Biochemist: The target is transcription elongation factor GreB from Bermanella.

Target sequence: MWKWIGAFLLLSVWAVANDHESSVHLNMVHQLDPLIYDVKGMGQWQKGSRKGQIRLVLTRTEKQDGAFIQWVRWNKKGPVSVEYTTQIAELQTEGNFKVTFIRREVLNEHERRMVLGLENKHDKSIQRAYIWVTDMGTYRLEMKR

Starting minibinder: MEEDIYQILYGMGYTPDYIEMLIETIMHQASLDPELRRELERLVAEGRAAGEDEAAQEAVGKKMRAYLEKVYAAARQ

Computed backbone of the complex, before any changes:
Amino acid sequence: MWKWIGAFLLLSVWAVANDHESSVHLNMVHQLDPLIYDVKGMGQWQKGSRKGQIRLVLTRTEKQDGAFIQWVRWNKKGPVSVEYTTQIAELQTEGNFKVTFIRREVLNEHERRMVLGLENKHDKSIQRAYIWVTDMGTYRLEMKR
Amino acid sequence: MEEDIYQILYGMGYTPDYIEMLIETIMHQASLDPELRRELERLVAEGRAAGEDEAAQEAVGKKMRAYLEKVYAAARQ
């Protein structure tokens, strides 16, 4: 009887450990704000010994779409961290747009940009936003019809 | 064909995330310019023909690097 109880407890601990890792991933996804509409990788960054990922984050509320750039740092020890989050403010202040991701572009080994579609919600006109990711926390924006 | 382009770029030392951005750029420019499209198709054929031949793979990689410069120039316009 004790031998059977011991074997059952060991199998239960292993099953609980596996369920725990799955629950961590599920909870992480479940806690993602549902108003985050899209997330796109923009490659890696490095500044001295610090390195990580750049990503585009699109948000959508009932009133307005938003777009943001994040610089995520990969730490040698401990969890990854967000080093900077920068709003692409023109897309929320110069109009009310439906914002969509079109494509990523590489312009040379050092120059990358995003192409976003902008539909003006008021007059339905269509534009493109070209966003160059520059130094950490910064960007350059061109809006073209 | 995108898988073939991926393998060429991977052999040149690019990382998967960067390769995805390169492929998006390449495919967009090739959709706009028939000459860029034909040159891309030729490179893919050469990559396939290279098989496991390291010298042929290196030659394809050099041609892809020159091709990328044309793609970059087109994208800047």
């Amino acid at each position: 009887m004790w031998k059977w109880i011991g074997a059952f407890l060991l199998l239960s601990v292993w099953a609980v450990a596996n369920d725990h890792e799955s629950s961590v991933h599920l909870n992480m996804v479940h806690q993602l704000d549902p108003l985050i509409y899209d997330v796109k990788g923009m490659g890696q960054w490095q500044k001295g010994s610090r390195k990580g990922q750049i990503r585009l984050v699109l948000t959508r509320t009932e009133k307005q779409d938003g777009a943001f750039i994040q610089w995520v740092r990969w730490n040698k020890k401990g969890p990854v961290s967000v080093e900077y989050t920068t709003q692409i403010a023109e897309l929320q202040t110069e109009g009310n747009f439906k914002v969509t991701f079109i494509r990523r572009e590489v312009l040379n080994e050092h120059e990358r940009r995003m192409v976003l579609g902008l539909e003006n919600k008021h007059d339905k006109s269509i534009q493109r936003a070209y966003i160059w990711v520059t130094d950490m926390g910064t960007y350059r924006l061109e809006m073209k019809r | 064909m995108e898988e073939d382009i991926y393998q060429i770029l991977y052999g040149m030392g690019y990382t998967p995330d960067y390769i995805e951005m390169l492929i998006e750029t390449i495919m967009h420019q090739a959709s706009l310019d028939p000459e860029l499209r034909r040159e891309l198709e030729r490179l893919v054929a050469e990559g396939r023909a290279a098989g496991e031949d390291e010298a042929a793979q290196e030659a394809v990689g050099k041609k892809m690097r020159a091709y990328l410069e044309k793609v970059y120039a087109a994208a800047r316009q």

Structural biologist: The structures and binding effects are all model predictions, so experiments might show something different.

Biochemist: The first trial combines p.Tyr72Trp and p.Arg76Tyr in the binder's helix 4. What happens?

Structural biologist: The pair is predicted to be damaging. In the starting design, Tyr72 rests against the target's Val106, Leu107 and Asn108, while Arg76 hydrogen-bonds to the Leu107 backbone. The variant has no reliable placement, and neither change can be blamed individually.

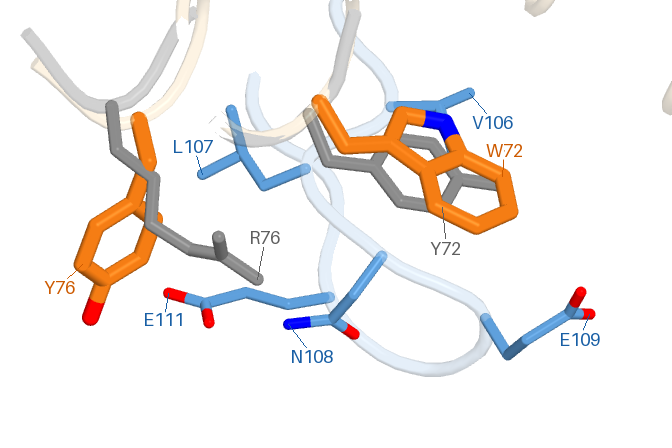
The binder's p.Tyr72Trp and p.Arg76Tyr near target Val106, Leu107 and Asn108, with old side chains gray, new ones orange and target residues blue. Dashes in these pictures mark polar contacts in a single prediction; only those that persist from model to model count as bonds in the text.

Biochemist: What about p.His28Tyr, in helix 2?

Structural biologist: It is predicted to be tolerated, with no real difference. Histidine both touches and hydrogen-bonds to the target's Arg103. Tyrosine keeps only the packing, so that bond seems dispensable. The starting design remains the running best.

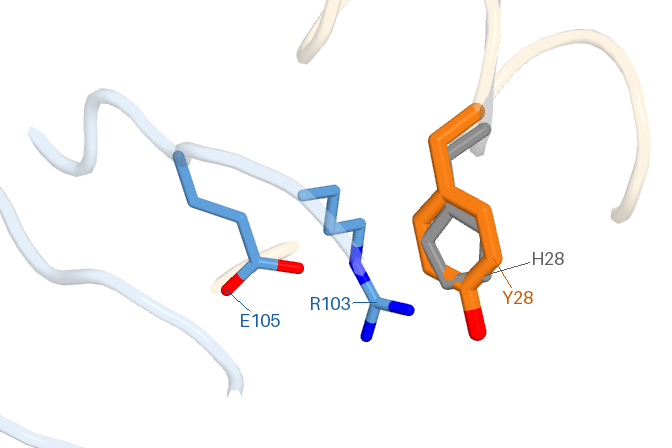
The binder's p.His28Tyr beside target Arg103 and Glu105.

Biochemist: And p.Tyr72His?

Structural biologist: That is predicted to be damaging. The smaller ring touches the same target residues and even adds a hydrogen bond to the Val106 backbone, so the contacts don't explain the loss.

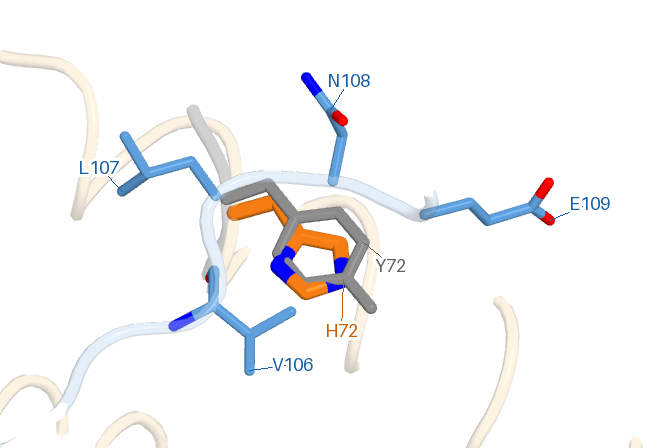
The binder's p.Tyr72His with target Val106, Leu107 and Asn108.

Biochemist: How does p.Glu24Asp fare in helix 2?

Structural biologist: Shortening this acid is predicted to be tolerated, though it brings no gain and isn't kept. Glutamate packs against the target's Arg104, forms a salt bridge with it and hydrogen-bonds to its backbone. Aspartate gives up only the backbone bond, while binder Arg76 gains packing against Leu107. The charge may matter more than the reach.

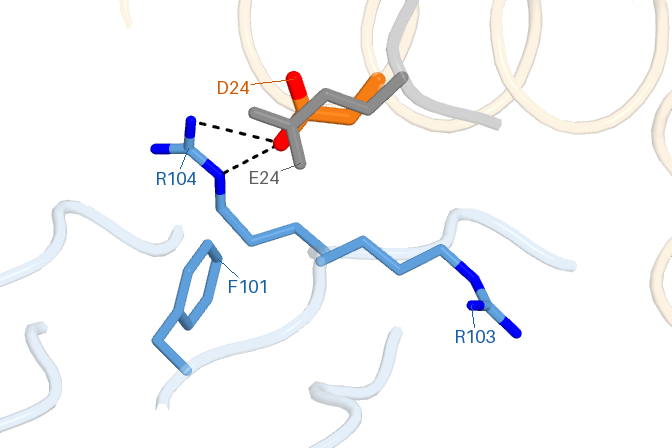
The binder's p.Glu24Asp near target Arg103 and Arg104.

Biochemist: What does p.Tyr18Met do in the same helix?

Structural biologist: This change is predicted to be advantageous, and it enters the running best. Both side chains lie against the target's Val106, but the binder's Tyr14, in a loop, now also touches Glu109. Flexible methionine may fit the hydrophobic valine while letting its neighbours settle closer.

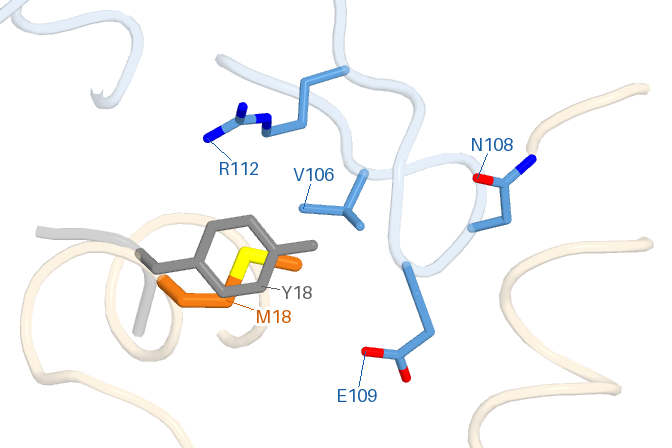
The binder's p.Tyr18Met near target Val106 and Glu109.

Biochemist: Next come p.Leu22His and p.Glu24Gln together.

Structural biologist: They are predicted to be severely damaging, and no trustworthy complex emerges. Leu22 ordinarily sits against the target's Val106, and Glu24 pairs with Arg104. Making a hydrophobic contact polar or neutralizing the acid could each hurt, but this trial can't separate them.

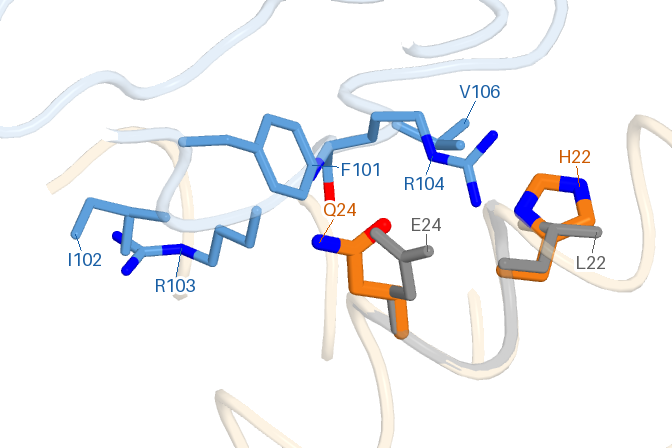
The binder's p.Leu22His and p.Glu24Gln, laid onto the earlier design's pose, near target Arg104 and Val106.

Biochemist: What if the change is p.Glu24Arg?

Structural biologist: The charge reversal is predicted to be highly damaging. Its binding position is uncertain, but an arginine replacing the salt-bridge partner of the target's Arg104 would presumably be repelled by it and by neighbouring Arg103.

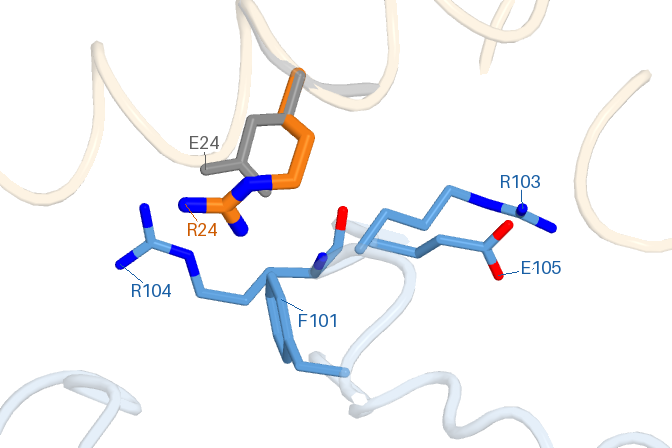
The binder's p.Glu24Arg, laid onto the earlier design's pose, near target Arg103 and Arg104.

Biochemist: And p.Glu24Val?

Structural biologist: Valine is also predicted to be very damaging. It only grazes the target's Arg103 and Arg104, with neither salt bridge nor backbone bond, and a new contact between binder Asp17 and target Gln44 doesn't compensate. Since aspartate is accepted, the missing negative charge is the likely cause.

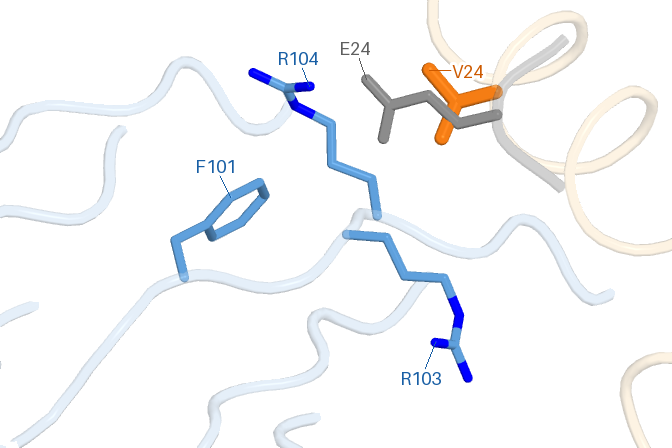
The binder's p.Glu24Val near target Arg103 and Arg104.

Biochemist: Back in helix 4, what comes of p.Tyr72Phe?

Structural biologist: Removing the hydroxyl is predicted to be damaging. Phenylalanine still covers the target's Val106, Leu107 and Asn108, so the hydroxyl appears to matter for a reason these contacts don't reveal.

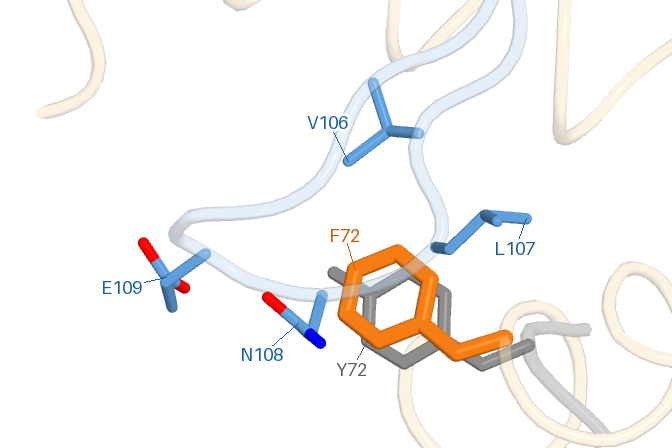
The binder's p.Tyr72Phe with target Val106, Leu107 and Asn108.

Biochemist: How about p.Met21Gln, in helix 2?

Structural biologist: It is predicted to be strongly damaging. Like methionine, glutamine lies along the target's Arg104 and Arg112. It adds a hydrogen bond to Arg112, which also gains a salt bridge with binder Asp17. Arginine side chains have hydrocarbon stems, however, and burying a polar amide against them may cost more than those bonds return.

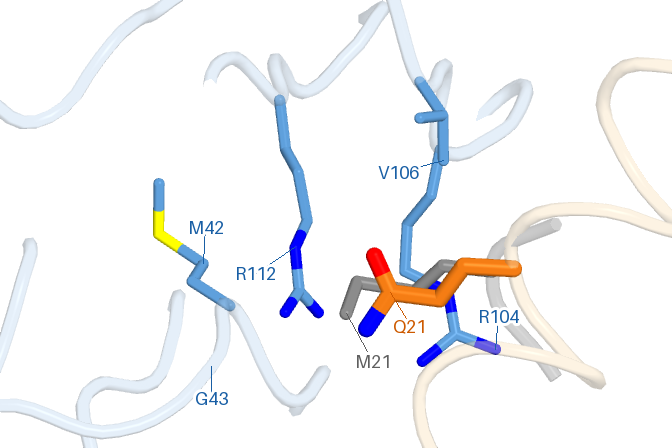
The binder's p.Met21Gln near target Met42, Arg104 and Arg112.

Biochemist: The next trial pairs p.His28Tyr with p.Ala75Val.

Structural biologist: This combination is predicted to be advantageous, and both changes join Met18 in the running best. Tyr28 again packs against the target's Arg103 without the hydrogen bond. In helix 4, Ala75's backbone bond to target Arg113 gives way to valine packing against Glu105 and Leu107. Tyr28 alone made no difference in an earlier design, so valine's extra hydrophobic bulk is the likelier source, although it isn't tried alone.

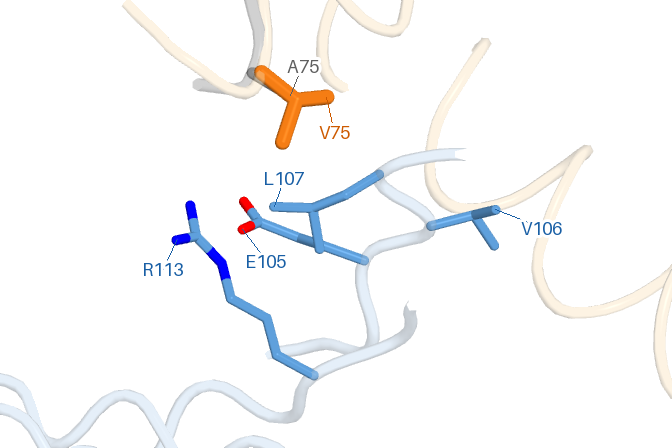
The binder's p.Ala75Val near target Glu105, Leu107 and Arg113.

Biochemist: From there, what does p.Tyr72Leu do?

Structural biologist: Leucine is predicted to be severely damaging. The variant can't be placed with confidence, so its contacts are unknown. A short, branched side chain may be a poor substitute for a flat ring across the target's Val106, Leu107 and Asn108.

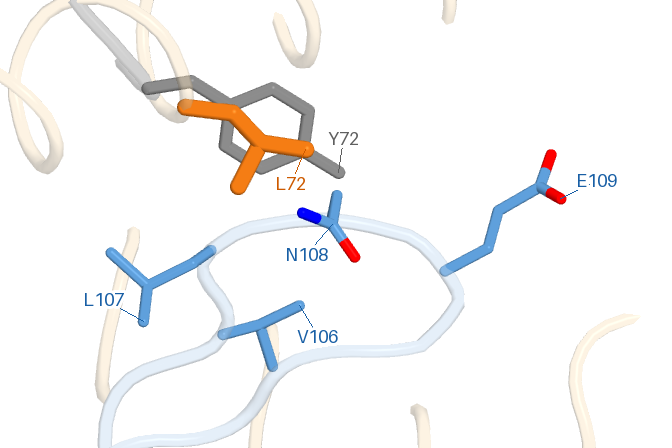
The binder's p.Tyr72Leu near target Val106, Leu107 and Asn108.

Biochemist: And p.Tyr72Phe on this running best?

Structural biologist: Once again it is predicted to be damaging, though less so than leucine. The ring keeps its target contacts, and binder Met18 newly touches Glu109. Nothing there accounts for the preference for tyrosine.

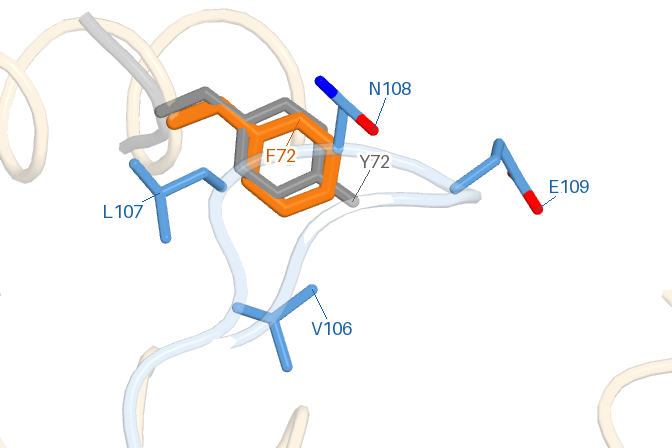
The binder's p.Tyr72Phe near target Val106, Leu107, Asn108 and Glu109.

Biochemist: What is the result of p.Met21Glu?

Structural biologist: An acid here is predicted to be highly damaging. It stays against the target's Arg104 and Arg112 and forms a salt bridge with the latter, which binder Met18 now touches too. But methionine's contact with target Met42 in this design is lost. As with glutamine, a polar group seems ill suited to the spot, even with a partner available.

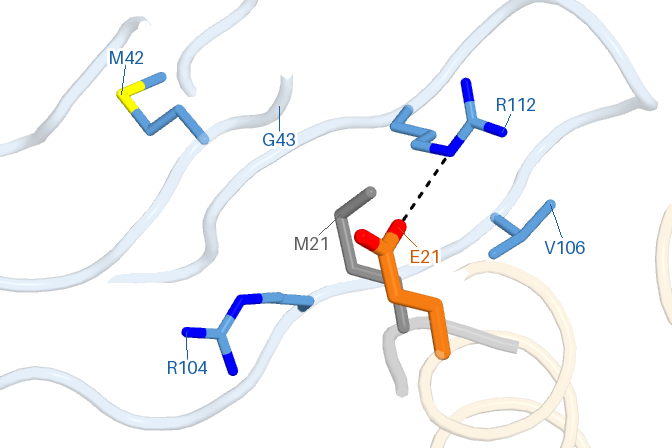
The binder's p.Met21Glu near target Met42, Arg104 and Arg112.

Biochemist: And p.Met21Trp?

Structural biologist: Tryptophan is predicted to be advantageous and becomes part of the running best. It retains the target's Met42, Arg104 and Arg112 and extends to Glu105, Val106, Arg113 and Met114. Its broad ring plausibly suits a surface of methionines and arginines, which can stack against aromatics. Elsewhere, binder Asp17 and Met18 engage Arg112, and Tyr72 hydrogen-bonds to Glu109, though Val75 leaves Leu107.

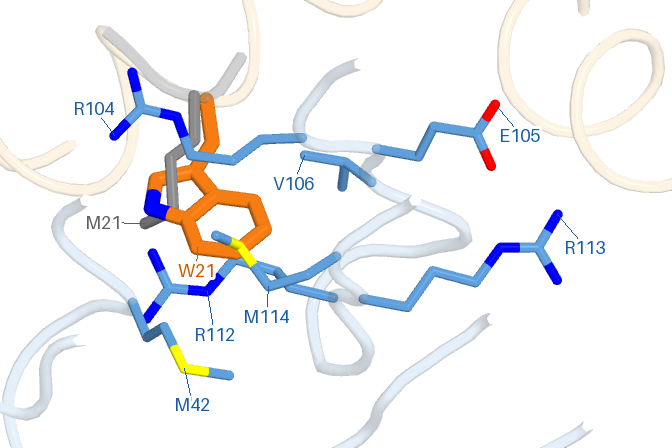
The binder's p.Met21Trp among target Met42, Arg104, Val106, Arg112 and Met114.

Biochemist: With Trp21 in place, how does p.Glu24Arg fare?

Structural biologist: It is still predicted to be very damaging. Glutamate packs against the target's Arg103 and Arg104 and bonds to the latter's side chain and backbone, whereas arginine merely brushes Arg104. Binder Tyr72 also loses its bond to Glu109. The larger contact at position 21 apparently can't offset the charge reversal.

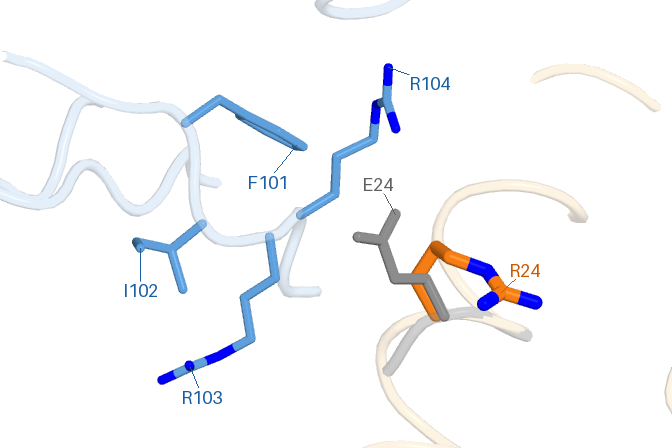
The binder's p.Glu24Arg near target Arg103 and Arg104.

Biochemist: What about p.Tyr72Leu in this design?

Structural biologist: Here too, the change is predicted to be severely damaging. Leucine reaches the target's Val106 and Leu107, but misses Asn108 and cannot hydrogen-bond to Glu109. Binder Tyr14 loses Glu109 as well, and Trp21 loses Val106, suggesting that Tyr72 helps seat the surrounding interface.

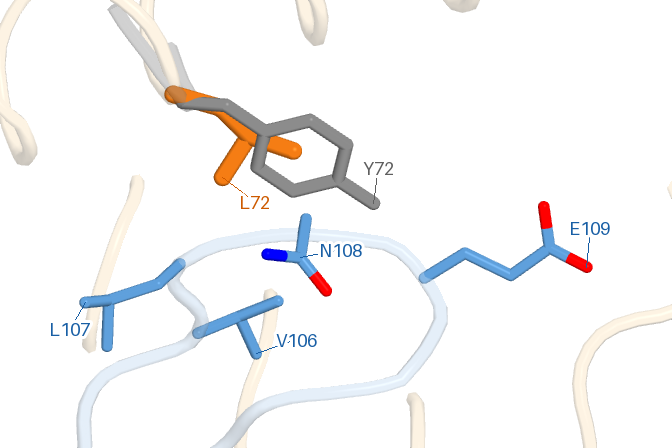
The binder's p.Tyr72Leu near target Val106, Leu107, Asn108 and Glu109.

Biochemist: How does p.Leu22Ile compare?

Structural biologist: The isomer is predicted to be tolerated, with no gain, so leucine stays. Isoleucine makes only glancing contact with the target's Val106. Binder Trp21 loses Glu105 and Val106, Tyr72 loses its hydrogen bond, and Glu69 approaches the like-charged target Glu109. The contacts don't explain why this costs so little.

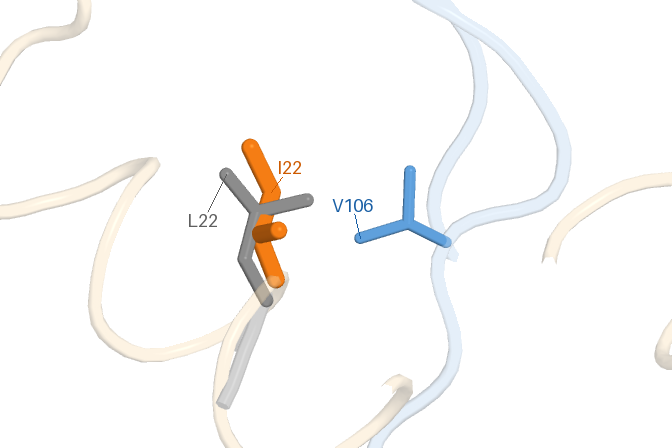
The binder's p.Leu22Ile beside target Val106.

Biochemist: And p.Glu20Ser together with p.Trp21Met?

Structural biologist: Together they are predicted to be damaging, and neither is kept. In helix 2, serine replaces Glu20's salt bridge to the target's Arg104 with a hydrogen bond. Methionine touches Met42, Gly43, Arg104 and Arg112, but gives up the rest of tryptophan's reach. Binder Val75 gains contacts with Leu107 and Arg113, while Asp17 and Met18 lose Arg112 and Tyr72 loses Glu109. Undoing the earlier tryptophan gain probably contributes, but serine's share is unknown.

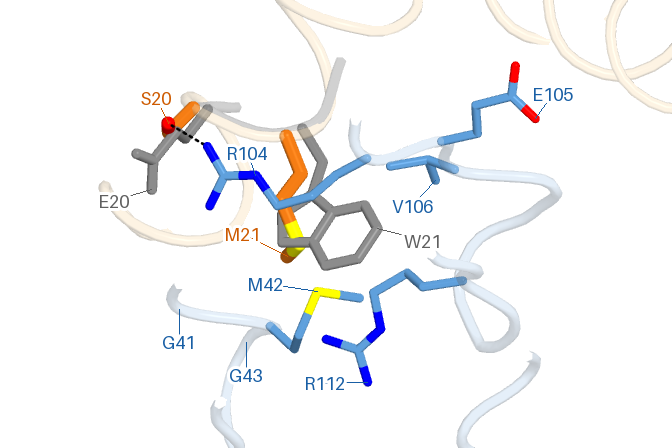
The binder's p.Glu20Ser and p.Trp21Met near target Met42, Arg104 and Arg112.

Biochemist: Which design is best overall?

Structural biologist: The one carrying p.Tyr18Met, p.Met21Trp, p.His28Tyr and p.Ala75Val. It is predicted to be far better than the start, with a confidently modelled interface.

Final sequence: MEEDIYQILYGMGYTPDMIEWLIETIMYQASLDPELRRELERLVAEGRAAGEDEAAQEAVGKKMRAYLEKVYAAVRQ

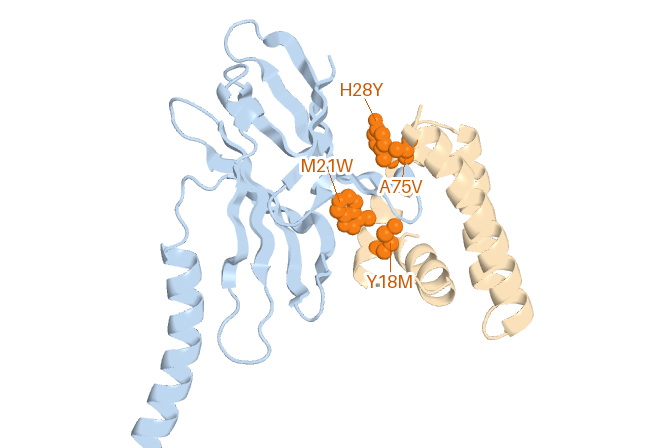
The whole final complex, with the target pale blue, the binder pale orange and the side chains that differ from the start as orange spheres.

Biochemist: So what does this target want from a binder?

Structural biologist: The predictions favor helices 2 and 4 lying against the target's strand around Arg103 to Asn108, with binder positions 21, 24 and 72 mattering most clearly. Position 21 wants a large hydrophobic side chain, with tryptophan the best tried, spanning target Met42, Arg104, Arg112 and Met114. Position 24 wants glutamate or aspartate opposite Arg104. Position 72 wants tyrosine across Val106, Leu107 and Asn108, within reach of Glu109.

In support, the predictions favor methionine at binder position 18 and accept leucine or isoleucine at 22, both facing target Val106. Histidine or tyrosine serves at 28, and valine probably helps at 75. Binder Asp17 and Glu20 pair with target arginines, while Thr25 and Arg76 bond to the strand's backbone, though none is changed alone.

The substitutions to avoid, on these predictions, are glutamine or glutamate at 21, arginine or valine at 24, and histidine, phenylalanine or especially leucine at 72. An added hydrogen bond or salt bridge is no guarantee of improvement when the side chain otherwise suits its site poorly.